The target is cyclin-dependent kinases regulatory subunit 1 from Oryza, a small protein that binds cyclin-dependent kinases. The binder is a minibinder of 64 residues, and the starting design serves as the first reference. All structures here are models, and every statement about binding rests on a score calculated for the predicted interface, not on a measurement.

Target sequence: MGQIQYSEKYFDDTYEYRHVVLPPEVAKLLPKNRLLSENEWRAIGVQQSRGWVHYAIHRPEPHIMLFRRPLNFQQQQEAAAAAAAQMLPK

Starting design: MKIKWTRELYRQLKIVIWALKNGLMPKASSITFEADGYKFKREDFEEIEKELEKRKEEFEKENQ

A model of the two together, with the target as the first chain:
Amino acid sequence: MGQIQYSEKYFDDTYEYRHVVLPPEVAKLLPKNRLLSENEWRAIGVQQSRGWVHYAIHRPEPHIMLFRRPLNFQQQQEAAAAAAAQMLPK
Amino acid sequence: MKIKWTRELYRQLKIVIWALKNGLMPKASSITFEADGYKFKREDFEEIEKELEKRKEEFEKENQ
């Protein structure tokens, strides 16, 4: 029985990246030609923090899901929370 | 380029080059890429691709 494997992060100037290796029993649940929403990849058992986007189908190795999110995601999240708090009545 | 190759680094770079060739990554000439503590520049990718090919059988045996 295999486990879902989570890679270390890698980075370019814009995004941080992670790939997730699915065992066969989970990989069977992947749609073949469709990117999954957050709710959908959580439903198949992928467990990671918010903001990760399933950005591509890696056709050479379809059991590997490709994720990325903006490098400054935590700062963007903090700014959005502050903006939301400003709009809410105290 | 002086890199300690691992299966994880191999896969990360293979995915990156695949994504770049398929138009899925920023195409800016200033791509600086970091993986496993190593930094790569756009001009390094041709050499990286050759290194990946050399190591294909070593790191992809399980996927045969």

The starting design sits against the target mainly through its first helix, the loop that follows it and the first strand. On the helix, Ile15 lies against the target's His19, His58 and Leu66, and Trp18 covers His58, Pro60 and Leu66. Arg11 contacts the target's His19 and Ile64 and forms a salt bridge with Glu61. Nearer the start of the helix, the binder's Glu8 and Gln12 both hydrogen-bond through their side chains to the backbone of the target's Glu8, while Gln12 and Val16 rest on the target's Tyr10. In the loop, the backbone of Leu24 hydrogen-bonds to Arg68, Met25 meets Tyr17 and Pro26 meets Tyr15. On the strand, Phe33 touches the target's Tyr10, Phe11 and Asp12, and Glu34 pairs backbone to backbone with Phe11. The target surface thus combines aromatic and aliphatic side chains with a few acidic groups and exposed backbone.

The first variant carries W18N, on the binder's first helix. It is much less likely to bind, by the model, and the starting design remains the reference. In the reference, Trp18 lies over the target's His58, Pro60 and Leu66. With asparagine the model no longer settles on a reliable placement, so there are no new contacts to compare. A likely reason is that the small, polar side chain cannot replace the broad nonpolar surface of tryptophan.

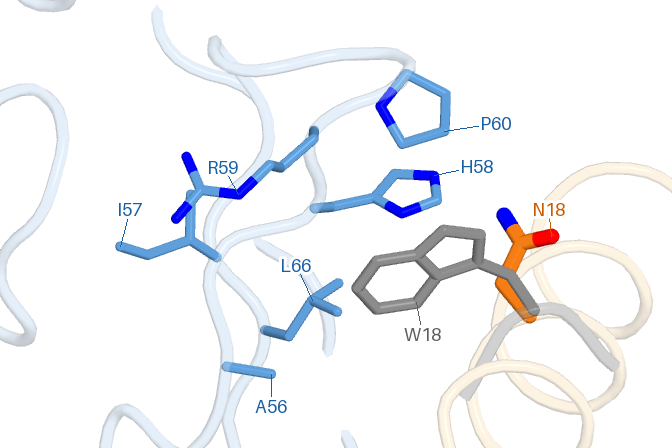
Close-up of W18N laid onto the earlier design's pose, with the old side chain in gray, the new one in orange and the target's Ala56, Ile57, His58, Arg59, Pro60 and Leu66 in blue. Each close-up shows one of several predicted models, with close polar atoms joined by dashes; the text follows the consensus of the predictions, so the two can differ.

W18E places a glutamate at the same helix position. Predicted affinity is far lower, and the reference does not change. The contacts at stake are again those of Trp18 with the target's His58, Pro60 and Leu66, and again the prediction offers no dependable arrangement for the replacement. Glutamate is longer than asparagine but carries a negative charge, which probably suits this largely nonpolar patch no better.

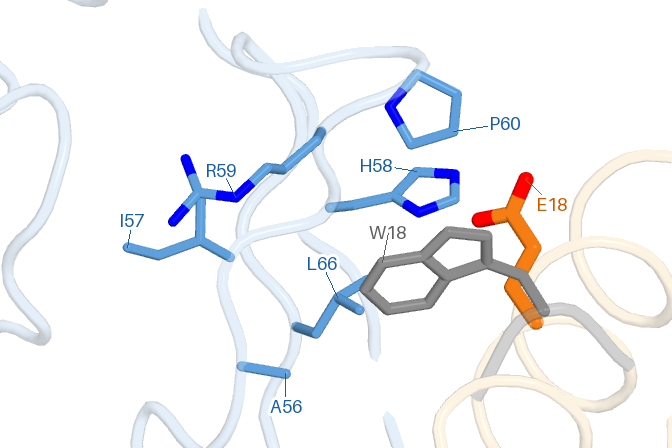
Close-up of W18E laid onto the earlier design's pose, with the target's Ala56, Ile57, His58, Arg59, Pro60 and Leu66 drawn.

The next variant combines three mutations, I15F/A28P/E34V, in the first helix, the following loop and the first strand. Computed binding goes up plainly, and this triple mutant becomes the reference. Phe15 keeps the contacts of Ile15 with the target's His19, His58 and Leu66 and adds Ile64. Residue 28 has no steady contact with the target either before or after. Val34 retains both the backbone pairing and the side-chain contact with Phe11 that Glu34 has. Elsewhere, Trp18 gains Ala56 but loses Pro60, Thr32 gains a hydrogen bond to Asp13, and Arg11 loses its salt bridge with Glu61 and its packing against Ile64. The larger aromatic side chain at position 15 may contribute by covering more of the nonpolar surface, but the three mutations arrive together and the gain cannot be assigned to any one of them.

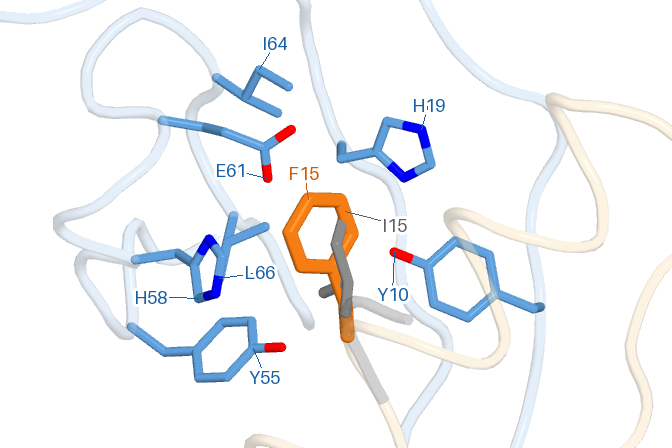
Close-up of I15F, with the target's Tyr10, His19, Tyr55, His58, Glu61, Ile64 and Leu66 drawn.

Q12Y changes a helix residue that faces the target's Tyr10. The variant is expected to be a far weaker binder, and the triple mutant stays the reference. Gln12 rests against Tyr10 in that reference, whereas the tyrosine variant has no trustworthy predicted placement. Tyrosine could in principle stack on another tyrosine, so aromatic character alone does not guarantee a fit; its greater bulk may be the difficulty here.

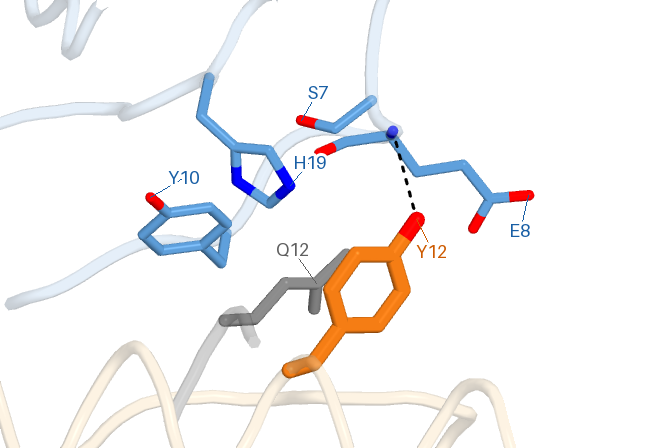
Close-up of Q12Y, with the target's Ser7, Glu8, Tyr10 and His19 drawn.

W18Q returns to the tryptophan on the first helix, now in the context of Phe15, Pro28 and Val34. Predicted binding is greatly reduced, and the reference is kept. Trp18 here contacts the target's Ala56, Ile57, His58 and Leu66, a slightly different set from that in the starting design. For the glutamine variant the model gives no settled interface. Glutamine is uncharged and longer than asparagine, yet it too lacks the aromatic surface, which is the simplest inference for the loss.

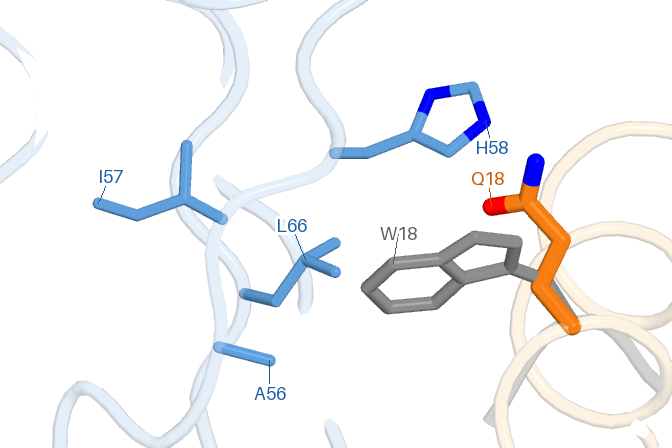
Close-up of W18Q laid onto the earlier design's pose, with the target's Ala56, Ile57, His58 and Leu66 drawn.

With A35Y, a small residue on the first strand becomes a large aromatic one. By the model, this variant is much less likely to bind, so the reference stands. Ala35 only grazes the target's Tyr10, whereas Tyr35 lies against the target's Glu8, and the whole binder shifts. Gln12 exchanges Tyr10 for Ser7, Met25 reaches Tyr10, and Ser30 gains a hydrogen bond to the backbone of Asp13. Against these gains, Lys14 loses its salt bridge with Glu61 and Trp18 loses Ala56. The added bulk probably forces the displacement, and the new contacts do not make up for it in the prediction.

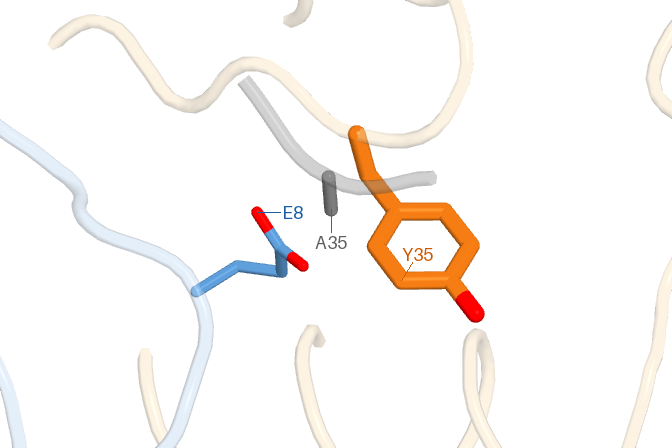
Close-up of A35Y with the old binder laid onto the new pose and the target's Glu8 drawn.

T32R alters the start of the first strand, where the binder faces the target's Asp13. Computed binding falls sharply, and the mutation is not carried forward. Thr32 hydrogen-bonds to Asp13 through both its backbone and its side chain. Arginine gives no reliable placement, although its positive charge might seem suited to an aspartate. Attraction of charge is therefore not enough to predict the result; the size of arginine may disturb the close approach that threonine allows.

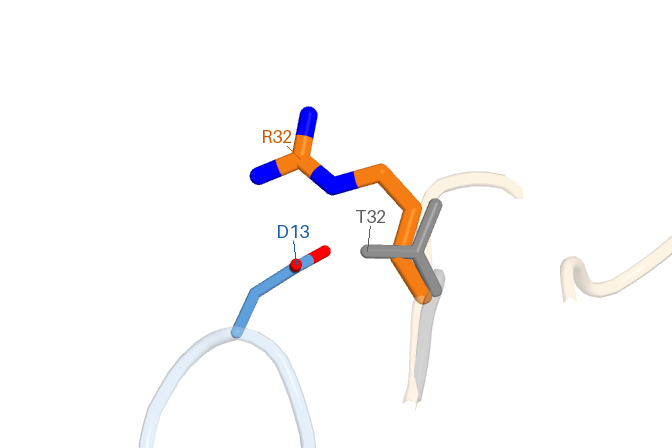
Close-up of T32R laid onto the earlier design's pose, with the target's Asp13 drawn.

F33Y adds only a hydroxyl group to the neighbouring strand residue. Even so, predicted affinity is far lower and the reference is unchanged. Phe33 contacts the target's Asp12 in the reference, and the tyrosine variant has no interface that the model supports with confidence. The side chains are close in size and both aromatic, so the added polar group is the only obvious difference. The listed contacts do not show why it should matter so much.

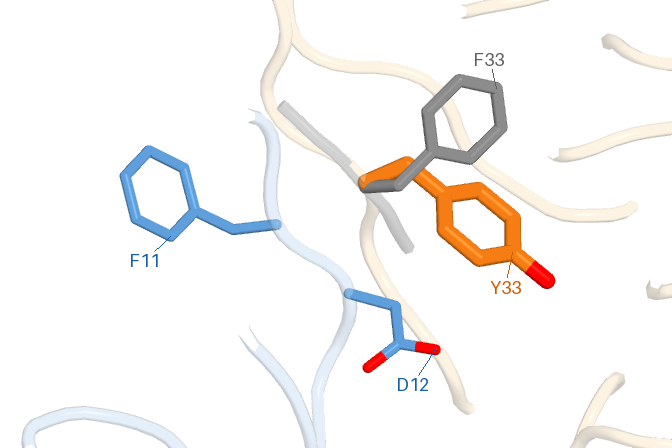
Close-up of F33Y laid onto the earlier design's pose, with the target's Phe11 and Asp12 drawn.

V34E restores the glutamate of the starting design while leaving Phe15 and Pro28 in place. The variant is expected to be a much weaker binder than the reference, which keeps its valine. Val34 pairs through its backbone with the target's Phe11 and also lays its side chain against that residue. Glu34 makes the same contacts in the starting design, yet in this newer context the model finds no settled placement. A charged side chain is probably less at ease beside phenylalanine, but the earlier contacts alone do not account for a loss of this size.

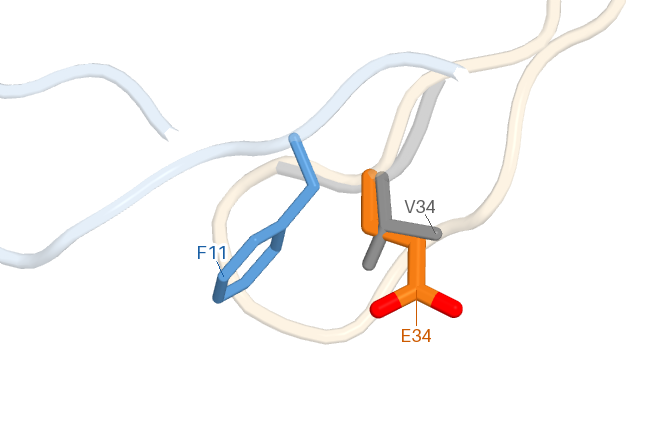
Close-up of V34E laid onto the earlier design's pose, with the target's Phe11 drawn.

R11K exchanges one positively charged helix residue for another. By the model, binding becomes much less likely, and Arg11 remains in the reference. Its contacts there are slight, reaching the target's His19, Val21 and Ile64 without the salt bridge to Glu61 seen in the starting design. The lysine variant yields no dependable arrangement. Charge is conserved and the existing contacts are weak, so neither explains the outcome.

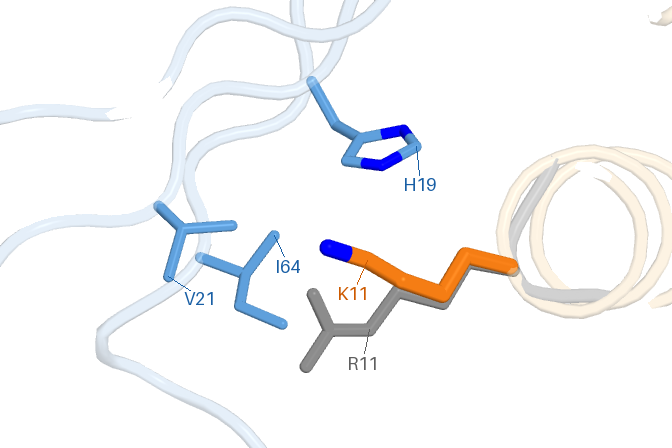
Close-up of R11K laid onto the earlier design's pose, with the target's His19, Val21 and Ile64 drawn.

V16L/I31Y/V34L changes the helix, the loop and the strand at once. Predicted binding is strongly reduced, and none of the three mutations is retained. In the reference, Val16 rests on the target's Tyr10, Ile31 just reaches Asp13, and Val34 both pairs with and packs against Phe11. None of the replacements has a confidently modelled position. All three side chains are larger than those they replace, so crowding is plausible, but the variant cannot show which substitution is responsible.

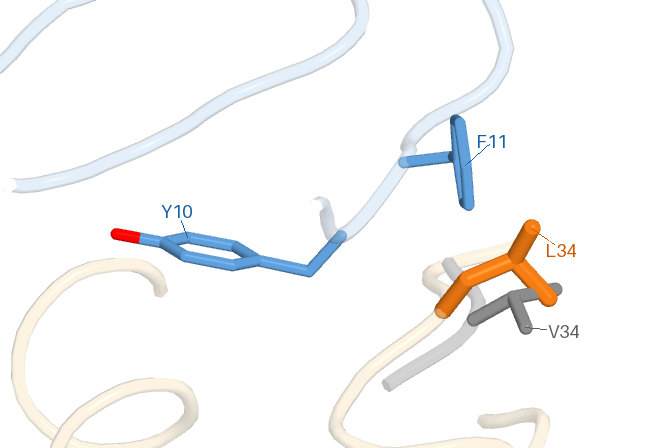
Close-up of V34L laid onto the earlier design's pose, with the target's Tyr10 and Phe11 drawn.

R11M puts an uncharged, flexible side chain at helix position 11. Computed binding goes up plainly, and the variant becomes the reference, now with Met11 beside Phe15, Pro28 and Val34. The local contacts remain light: Arg11 grazes the target's His19, Val21 and Ile64, and Met11 grazes His19, Glu61 and Ile64. Elsewhere, the binder's Glu8 regains a side-chain hydrogen bond to the backbone of the target's Glu8. Methionine may suit the nonpolar part of this edge better than a charged group, though such slight contacts support that reading only weakly.

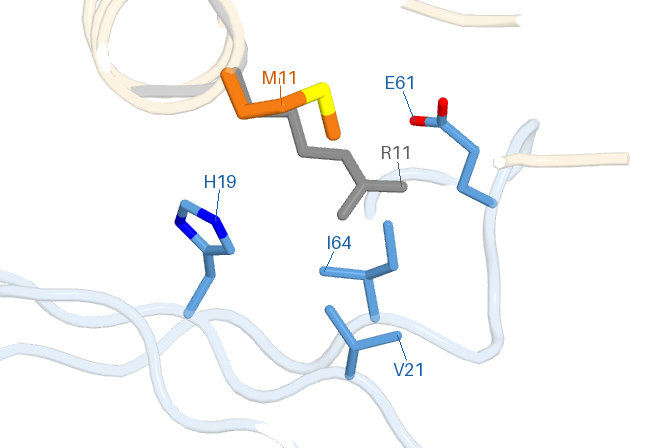
Close-up of R11M, with the target's His19, Val21, Glu61 and Ile64 drawn.

M25I affects the loop after the first helix. Predicted affinity drops by a large margin, and Met25 stays in the reference. This methionine lies against the target's Tyr17, and the isoleucine variant has no well-defined interface. Both side chains are nonpolar, so hydrophobicity does not separate them. Methionine is longer and unbranched, and that difference in shape may be what the site senses.

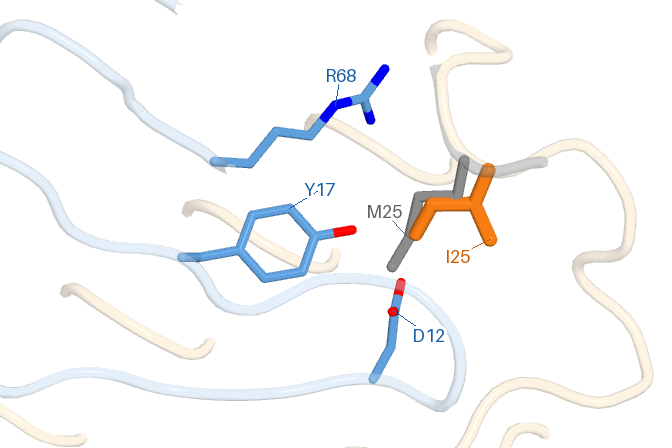
Close-up of M25I laid onto the earlier design's pose, with the target's Asp12, Tyr17 and Arg68 drawn.

V16T replaces valine on the first helix with a polar residue of similar size. The variant is expected to be a plainly stronger binder and becomes the reference. Val16 packs against the target's Tyr10, while Thr16 merely brushes it, so the local contact actually weakens. At the same time Ile31, in the loop, gains a contact with Asp12. The contacts do not clearly explain the improvement; they show only that threonine is accommodated beside Tyr10.

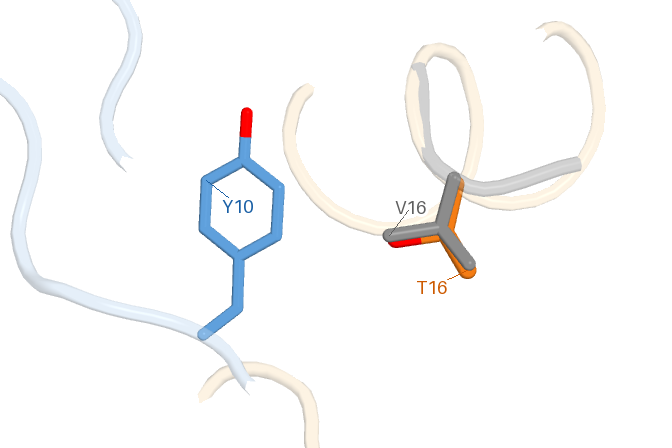
Close-up of V16T, with the target's Tyr10 drawn.

M11E/F15L/F33S combines two helix mutations with one on the strand. By the model, the variant is far less likely to bind, and the reference is unchanged. Glu11 brings a negative charge close to the target's Glu61, where Met11 is neutral. Leu15 keeps His19, His58 and Leu66 but loses the Ile64 contact of Phe15, and Ser33 gives up Asp12 for a faint touch on Tyr10. On the strand, Thr32 loses both hydrogen bonds to Asp13 and instead pairs through its backbone with Phe11, while Val34 loses its own pairing with Phe11. Repulsion between like charges is a reasonable contributor, but the separate effects cannot be disentangled.

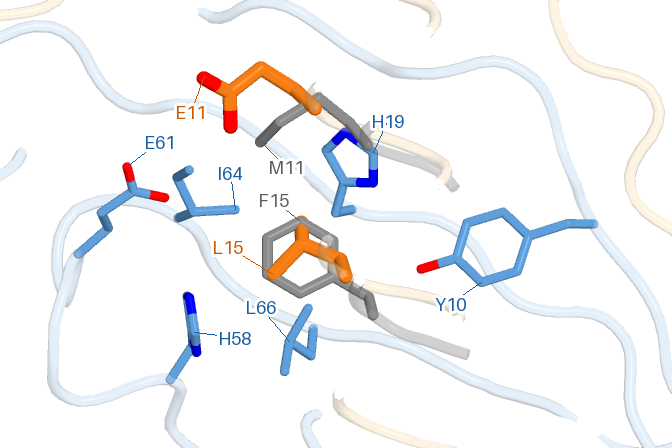
Close-up of F15L and M11E, with the target's Tyr10, His19, His58, Glu61, Ile64 and Leu66 drawn.

Q12T shortens the helix residue that faces the target's Tyr10. Predicted binding is essentially unchanged, and the reference keeps Gln12. Both side chains pack against Tyr10. In the threonine variant, Pro26 gains Asp12 and Phe33 gains Tyr10 and Phe11, while the backbone of Thr32 loses its hydrogen bond to Asp13 and Asn63, on the second helix, loses its packing against Glu61. These gains and losses may roughly offset one another, and a smaller polar residue appears to be tolerated here.

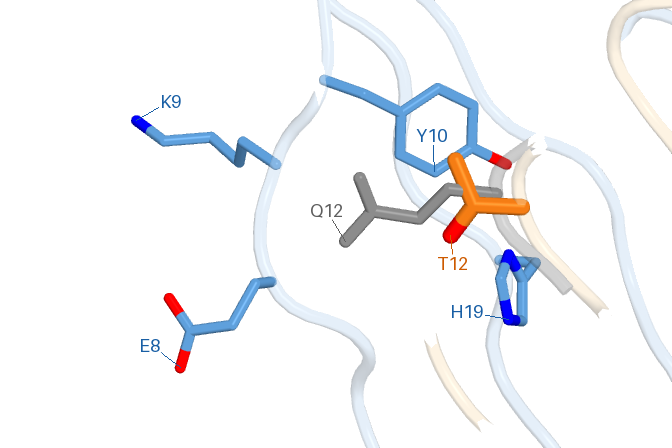
Close-up of Q12T, with the target's Glu8, Lys9, Tyr10 and His19 drawn.

M11R/F15I/V34T returns positions 11 and 15 to their starting residues and introduces threonine on the strand. Computed binding falls sharply, and all three mutations are set aside. Arg11 makes fuller contact with the target's His19 and Ile64 than Met11 does, and Ile15 touches the same four residues as Phe15. Thr34 still packs against Phe11 but moves its backbone pairing to Lys9, whose backbone also receives a hydrogen bond from the threonine side chain. Gln12 gains a hydrogen bond to the backbone of Glu8, and Trp18 trades Ala56 for Arg59 and Pro60. Pro26 loses Thr14, and Ile31 loses Asp12. The altered strand pairing may contribute, but a count of contacts does not explain the loss, nor can it be assigned to one mutation.

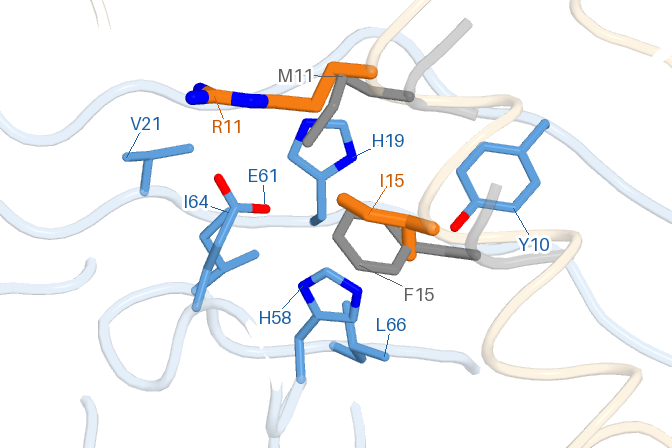
Close-up of F15I and M11R, with the target's Tyr10, His19, Val21, His58, Glu61, Ile64 and Leu66 drawn.

I31Y tests the loop residue just before the first strand on its own. Predicted affinity is much lower, and Ile31 remains in the reference. Ile31 packs against the target's Asp12, whereas Tyr31 keeps no steady contact with the target. Met25 moves onto Asp12, but Thr32 loses both hydrogen bonds to Asp13, and Asn63 loses its hydrogen bond to Glu61. The larger aromatic side chain probably does not fit at this point without disturbing its neighbours.

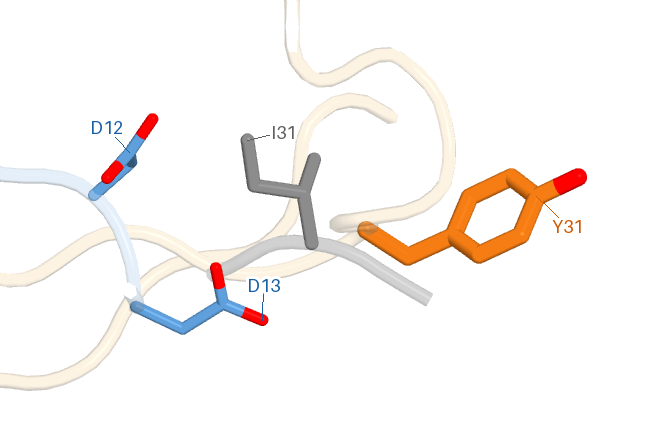
Close-up of I31Y, with the target's Asp12 and Asp13 drawn.

A35L enlarges the small strand residue with an aliphatic side chain. The variant is expected to be a far weaker binder, and the reference keeps Ala35. The alanine only skims the target's Tyr10, and with leucine the model finds no dependable placement. Since tyrosine also fares badly here, limited room is a more likely explanation than a dislike of aromatic groups.

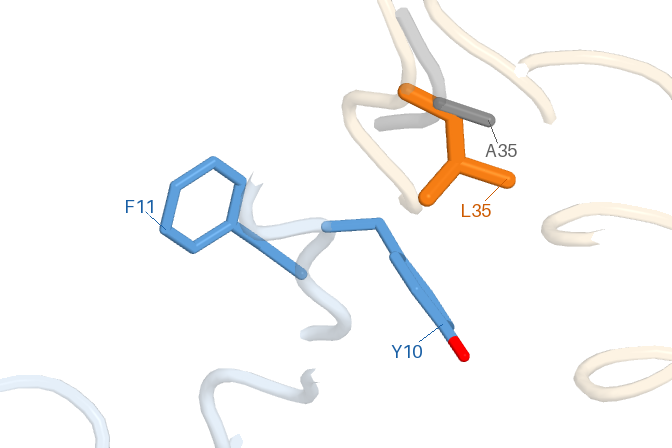
Close-up of A35L laid onto the earlier design's pose, with the target's Tyr10 and Phe11 drawn.

The best design overall is therefore the one that carries R11M, I15F, V16T, A28P and E34V together, and its predicted binding is far better than that of the starting design.

Final design: MKIKWTRELYMQLKFTIWALKNGLMPKPSSITFVADGYKFKREDFEEIEKELEKRKEEFEKENQ

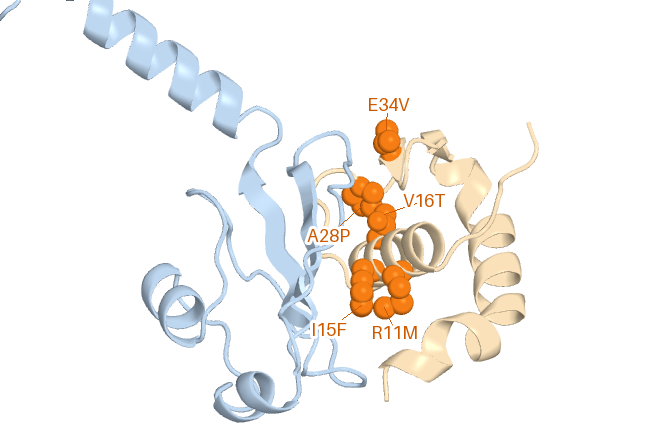
The whole final complex, with the target in pale blue, the binder in pale orange and the side chains that differ from the starting design shown as orange spheres.

Taken together, the predictions favor a binder whose first helix presents a broad nonpolar face to the target's His19, Ala56, Ile57, His58, Ile64 and Leu66. Trp18 is central to that face, and asparagine, glutamate and glutamine all fail to replace it in the model. Phenylalanine at position 15 belongs to the best design, but its own contribution is not isolated, because isoleucine and leucine are compared with it only alongside other changes. At position 11, the direct comparison favors methionine over arginine, and lysine does worse than arginine. An acidic residue there is best avoided near the target's Glu61, although glutamate is tried only in combination.

Around the target's Tyr10, the predictions favor side chains of modest size. Threonine is preferred to valine at position 16, glutamine and threonine are nearly equivalent at position 12, and tyrosine at position 12 is disfavored. Position 35 appears to need a small residue such as alanine, since both leucine and tyrosine are costly in the model. In the loops, Met25 against Tyr17 and Ile31 against Asp12 are better left as they are than changed to isoleucine and tyrosine respectively.

Along the strand, the target offers Phe11, Asp12 and Asp13. The predictions favor threonine at position 32, where both its backbone and its side chain hydrogen-bond to Asp13, and phenylalanine rather than tyrosine at position 33. At position 34, valine is favored over glutamate once Phe15 and Pro28 are present, while leucine and threonine are seen only in mixed variants. The value of Pro28 itself remains open, as it is never tested alone and makes no steady contact. At the edge of the site, the final model also keeps a salt bridge from Lys14 and a hydrogen bond from Asn63, both to Glu61, and these are reasonable features to preserve. The main things to avoid are polar replacements for Trp18 and added bulk at positions where the strand and its loop run close to the target.